# Designing a minibinder for ureidoglycolate hydrolase

How can a helical binder grip a surface made mostly of loops, where charges of both signs lie among histidines and prolines? The charges call for complementary partners, while the rings offer surfaces for packing. This is the problem posed by a site on ureidoglycolate hydrolase from Actinomycetes. Nothing here is measured in a laboratory: all structures and binding outcomes are computed.

Target sequence: MSDVDTQIHTITPEPVTAEAFAPFGEVVSLDDTPKLPIDLYNGLNAIHGPVVLQVDERPEFILFRVGYRGGEIRYLERHHGMTQTFIPLNGDPFVSVVAPPDTPLVDGFPEFSAIRAFLVPGDVILNIHRGTWHEPPFPTRDGQKFFITSSPGVTGGLQSSVDANGEVHKLDVDKRNPVYRTGKRLRVAMP

Starting binder, 63 residues: MKTSEVMIVLSEIIEESDDPEMVENARSLLSKLAPGEEFDLEKMTEEELIEALKKGKKIKRKR

Predicted starting complex, target first:
Amino acid sequence: MSDVDTQIHTITPEPVTAEAFAPFGEVVSLDDTPKLPIDLYNGLNAIHGPVVLQVDERPEFILFRVGYRGGEIRYLERHHGMTQTFIPLNGDPFVSVVAPPDTPLVDGFPEFSAIRAFLVPGDVILNIHRGTWHEPPFPTRDGQKFFITSSPGVTGGLQSSVDANGEVHKLDVDKRNPVYRTGKRLRVAMP
Amino acid sequence: MKTSEVMIVLSEIIEESDDPEMVENARSLLSKLAPGEEFDLEKMTEEELIEALKKGKKIKRKR
């Protein structure tokens, strides 16, 4: 029961749906986002939304090129000062790993049974709630690019020094390491 | 208080408090703030928030 008791918890991605994603955020697409009653060019165009972004500070965005890293979930992080929108730019699918904002914590880390992974089409946007635990997108192709909304509290917090376990608890960043906190490893079974 | 400051307090209560009613009240409010429901929080102090959560008092929504 000694050195082999380290456990790996594996999460299999499920196809994203608005219903399944609702505890974590909204799925934003022409299929899932309501159409607005706005008539431009005699019905030639369709406008959907609004999708509401909340940011306590001035809004920012970042451009994020994401290298393929396998499926290891090294951290989960959350941001209370904003909703956060993830917009894929390449058309390739990606995997989103999330836990609800109100997830019970075990040893200071989101309860593993509440952590979900979703396979997201490359033309679908995610807008996560304030406080949704998440990792950066897992690309299915090396170097996928994302437009991601942010704020000074998040961008500044992520630029601060990390602690010995890679965690950040500064400004609007609460970033936690499952191996340090629980002794267990998490991964997603990348497609 | 800003929404983020309230959410931090609620998260700390959920993590640390041994009062199950206070935890439940904190979770209930957090579940409404997270997707973006708006409450009249600007003039509320942390002490007032904690007292409301202890007593199960409703926090007033914005009109």

On the binder's first helix, S4 hydrogen-bonds to target D56, M7 and I8 rest against target H80, and E15 forms a salt bridge with target R176. The second helix meets the target loops around D102 and H129. Each mutant is made from the baseline, the best design so far, and changes always refer to binder residues.

1. Problem: True or false: E15D+L30W weakens predicted binding. Solution: True, greatly, and the baseline stays. E15 originally pairs with target R176, and L30, on the second helix, lies against target P101 and D102. The mutant cannot be placed reliably. Aspartate may be too short for the salt bridge, or tryptophan too bulky for the loop.

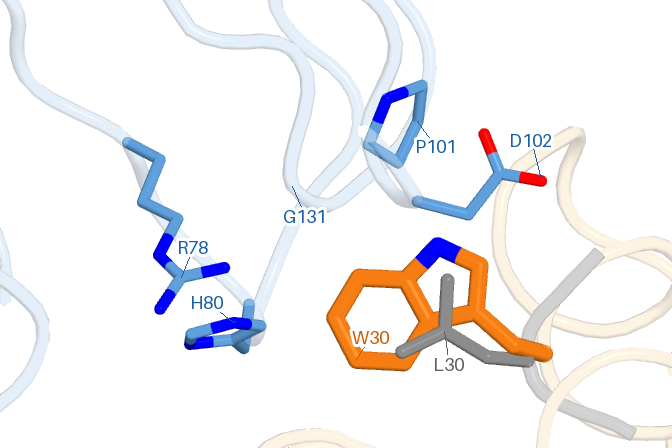
L30W is shown near target H80, P101 and D102, with the old side chain gray, the new one orange and target residues blue. Here and below, any dashes link polar atoms that lie close in one sampled model; only those that persist from model to model count as bonds in the text.

2. Problem: Does L30V+P35R weaken binding? Solution: No, it is predicted to strengthen it, and both changes enter the baseline. The smaller V30 still meets target P101 and D102, while R35 only grazes target H129, where proline packed. Binder R27 gains a salt bridge to target D102, and binder A34 shifts its backbone hydrogen bond from target R130 to H129. These gains may outweigh lost contacts with target H80, though neither change can be credited alone.

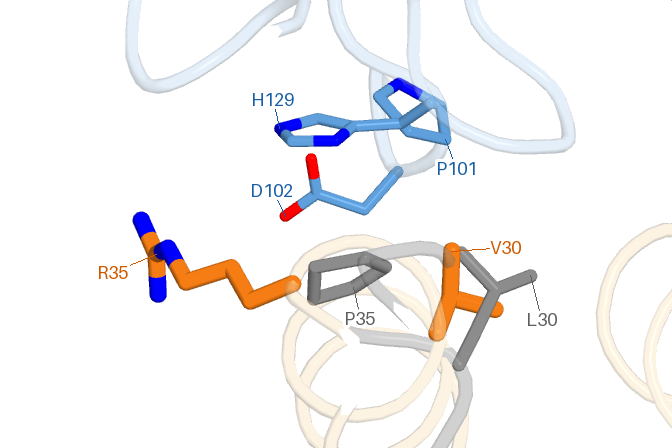
L30V+P35R is shown with target P101, D102 and H129.

3. Problem: Would S4Y+M7Y+L33K+A34E likely compromise the binder's hold? Solution: Yes, the predicted loss is large. In the baseline, S4 bonds to target D56, M7 lies against target H80 and R130, A34 sits against target P101 and H129, and L33 has no lasting contact. No dependable arrangement emerges for the mutant, perhaps because larger side chains crowd these close contacts.

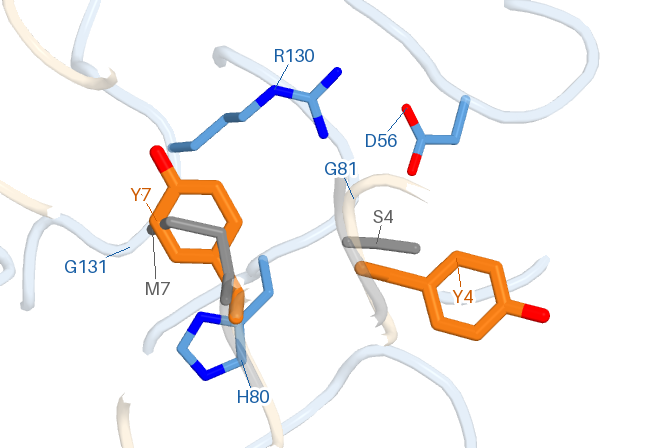
S4Y+M7Y is overlaid on the baseline's pose near target D56, H80 and R130.

4. Problem: Is K2Y+S4A+I14L+R35L predicted to strengthen or weaken binding? Solution: To weaken it sharply, leaving the binder's position uncertain. Binder K2, I14 and R35 only brush the target beforehand. Alanine at position 4 lacks the hydroxyl that bonds to target D56, making it a plausible but unproven cause.

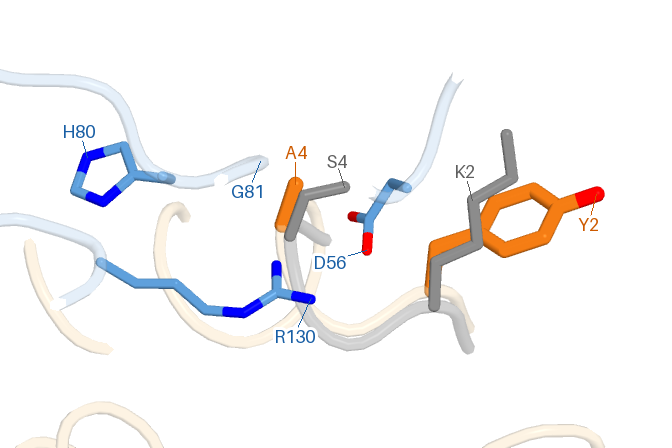
S4A+K2Y is shown with target D56, H80 and R130.

5. Problem: True or false: I8L+S11Q makes a weaker binder. Solution: True, modelled binding falls. On the first helix, L8 keeps isoleucine's contact with target H80. Where serine skimmed target R78 and H80, Q11 packs against both and hydrogen-bonds to target R78 and the P101 backbone. Binder E15 gains a salt bridge to target R78, but binder R27 loses its bridge to target D102. That loss, or the cost of stripping water from glutamine, may outweigh the gains.

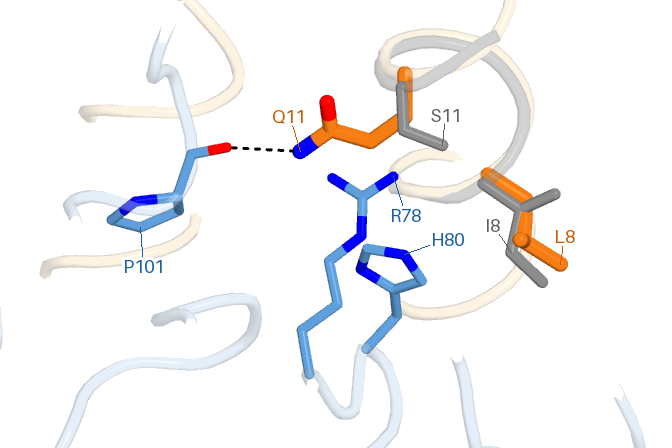
S11Q+I8L is shown with target R78, H80 and P101.

6. Problem: Does S11A+D18K weaken binding? Solution: No, predicted binding improves, and both changes are kept. Like serine, A11 lightly touches target R78 and H80, while loop position 18 has no steady contact before or after. The contacts do not explain the gain, though alanine may stabilize the first helix.

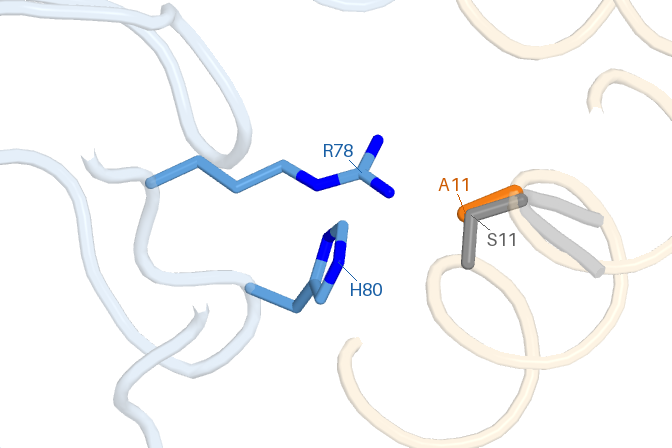
S11A is shown with target R78 and H80.

7. Problem: Would L10A+E12A+S31K+A34S likely loosen the binder's grip? Solution: Unlikely; it is expected to tighten, and this mutant becomes the baseline. Positions 10 and 12 remain off the interface, and position 31 still just reaches target D102. S34 trades alanine's contacts with target H129 for packing against target P101 and R130, while binder R35 settles onto that histidine. The second helix may sit better, but no single change is isolated.

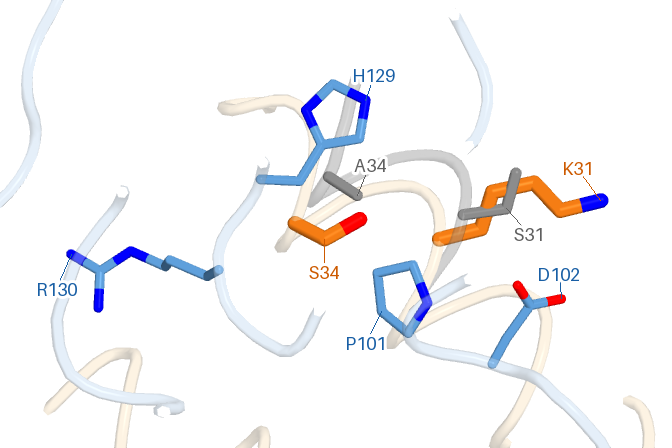
A34S+S31K is shown with target P101, D102, H129 and R130.

8. Problem: Is K31H+S34T predicted to strengthen or weaken binding? Solution: To weaken it greatly. Position 31 stays marginal to target D102. T34 keeps serine's contact with target P101 but leaves target R130 for H129, making a backbone hydrogen bond there, and binder R35 loses its packing on that histidine. Threonine's extra methyl group may unsettle this end of the helix.

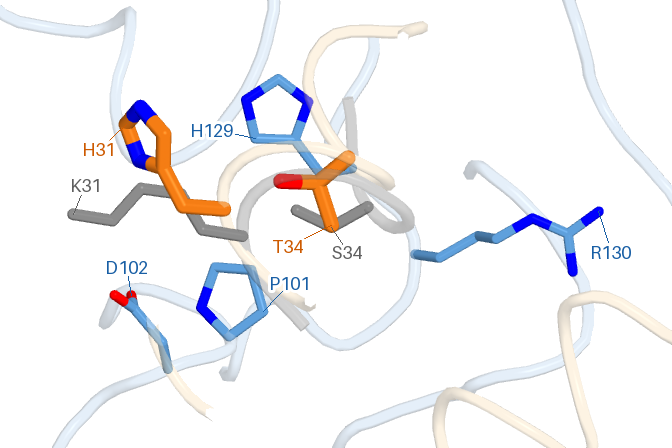
S34T+K31H is shown with target P101, D102, H129 and R130.

9. Problem: True or false: M7S+R27L weakens binding. Solution: True, by a wide predicted margin, with no trustworthy bound structure. Serine offers little to replace methionine's packing against target H80 and R130. Leucine cannot reproduce arginine's salt bridge or its hydrogen bond to the backbone of target D102. Either loss could matter.

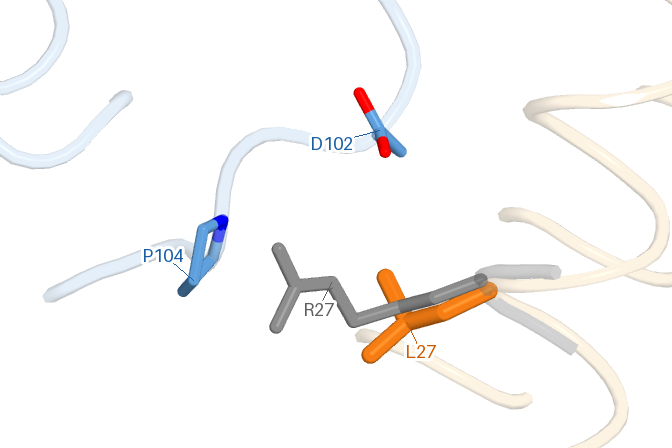
R27L is shown with target D102 and P104.

10. Problem: Does R27K+L33G weaken binding? Solution: Yes, severely in the prediction, and the binder's placement is unresolved. Lysine keeps the charge but lacks arginine's broad, flat head, which may suit target D102 and P104. Binder L33 hardly meets target R130, yet a flexible glycine there could destabilize the second helix.

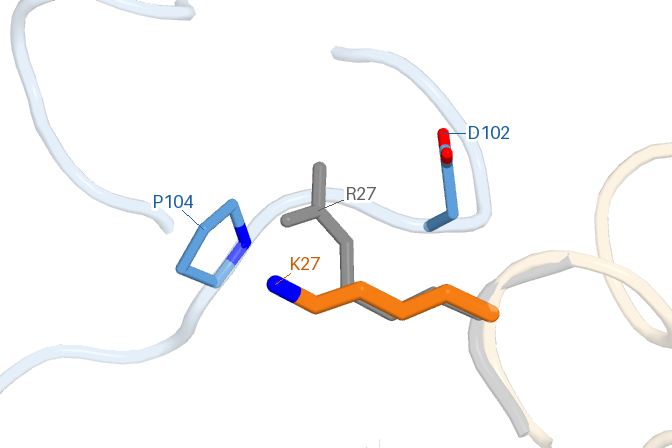
R27K is shown with target D102 and P104.

11. Problem: Would S4Y+R27I likely compromise the hold? Solution: Yes, the computed hold is far weaker. Y4 packs against target H80 and G81 and keeps its backbone bond to target D56, but serine's side-chain bond is gone. I27 still touches target D102, without arginine's hydrogen bond, salt bridge or contact with target P104. Packing seems a poor substitute for these polar links.

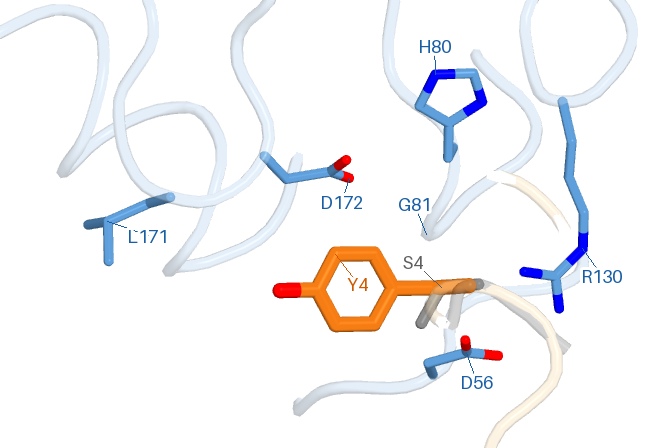
S4Y is shown with target D56, H80 and G81.

12. Problem: Is E15R+K31Q predicted to strengthen or weaken binding? Solution: To weaken it heavily, with no clear docking position. Binder K31 is peripheral, whereas E15 lies against target L105 and pairs with target R176. Reversing its charge probably turns attraction into repulsion.

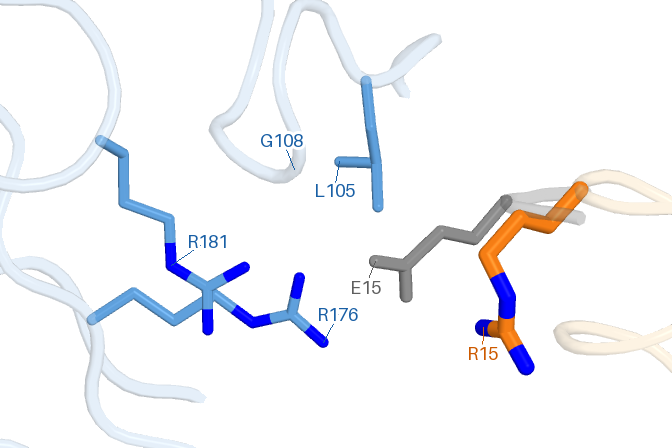
E15R is shown with target L105, R176 and R181.

13. Problem: True or false: R27Y+K31M+S34T+R35V makes a weaker binder. Solution: True, it is predicted to be much weaker, and its contacts cannot be assigned. Tyrosine removes the charge pairing with target D102, while branched residues at 34 and 35 may disturb the second helix's packing against target P101, H129 and R130.

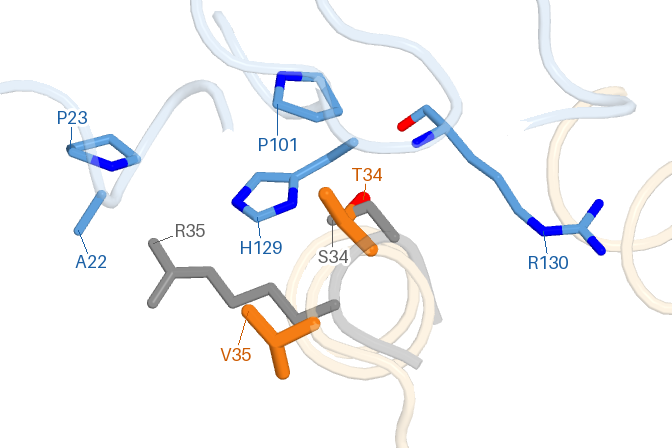
S34T+R35V is overlaid on the baseline's pose near target P101, H129 and R130.

14. Problem: Does K2R+T3W+M7Y+R35L weaken binding? Solution: Yes, modelled binding drops steeply, and no convincing complex results. In the baseline, K2 grazes target D56, T3 and M7 both lean on target R130, and R35 meets target H129. Aromatic rings at 3 and 7 may overfill their shared space.

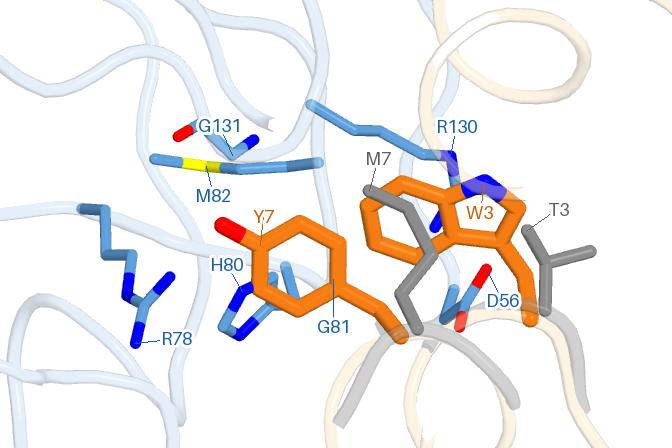
M7Y+T3W is overlaid on the baseline's pose near target D56, H80 and R130.

15. Problem: Would S4K+M7F+I8V+E15S likely compromise the hold? Solution: Yes, a large loss is predicted. K4 leaves target D56 for a salt bridge with target D172 and a bond to the target's L171 backbone. F7 and V8 retain packing against target H80. S15 bonds to the backbone of target L105 but loses the bridge to target R176. Binder K31 gains a bridge to target D102, while binder T3 and S34 release target R130. The new links apparently cannot replace the old ones.

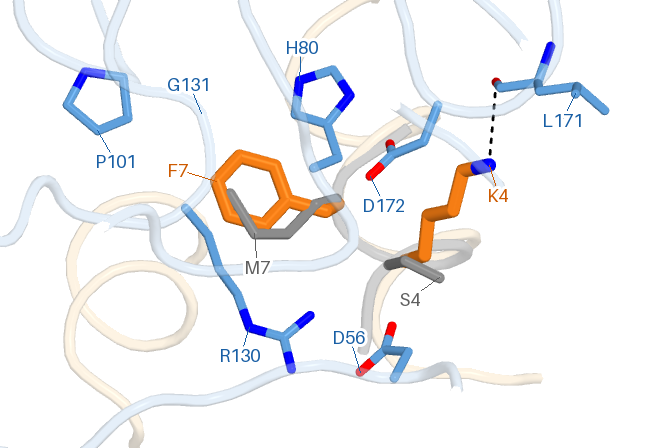
S4K+M7F is shown with target D56, H80, R130 and D172.

The best design is mutant 7, which carries L10A+S11A+E12A+D18K+L30V+S31K+A34S+P35R. It is predicted to bind far better than the start, with a confidently modelled interface.

Final sequence: MKTSEVMIVAAAIIEESKDPEMVENARSLVKKLSRGEEFDLEKMTEEELIEALKKGKKIKRKR

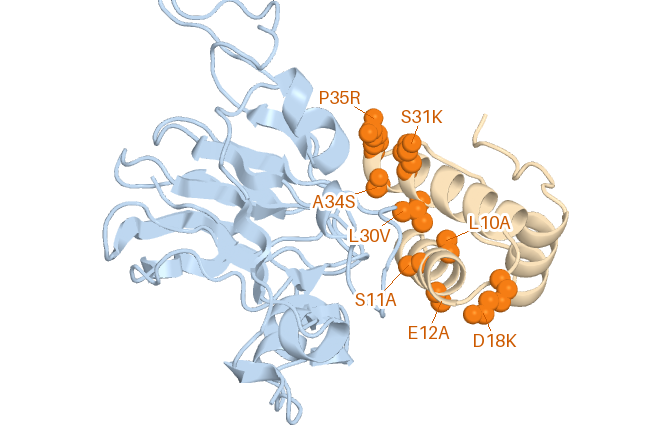
The final complex shows the target in pale blue and the binder in pale orange, with side chains that differ from the start as orange spheres.

What does this target want? The predictions favor a binder with matched polar partners: a small hydroxyl at position 4 for target D56, glutamate at 15 for target R176, and arginine at 27 for target D102. Around them, binder T3, M7 and I8 supply nonaromatic packing across target H80 and R130. On the second helix, compact V30 and small S34 fit against target P101, with R35 beside target H129.

The predictions disfavor mutants that put aromatic bulk at positions 3, 4, 7 or 30, glutamine at 11 or threonine at 34, or that replace S4, E15 or R27. Because every mutant combines changes, each of these preferences is an inference. Together they favor preserving well-matched contacts over simply adding more.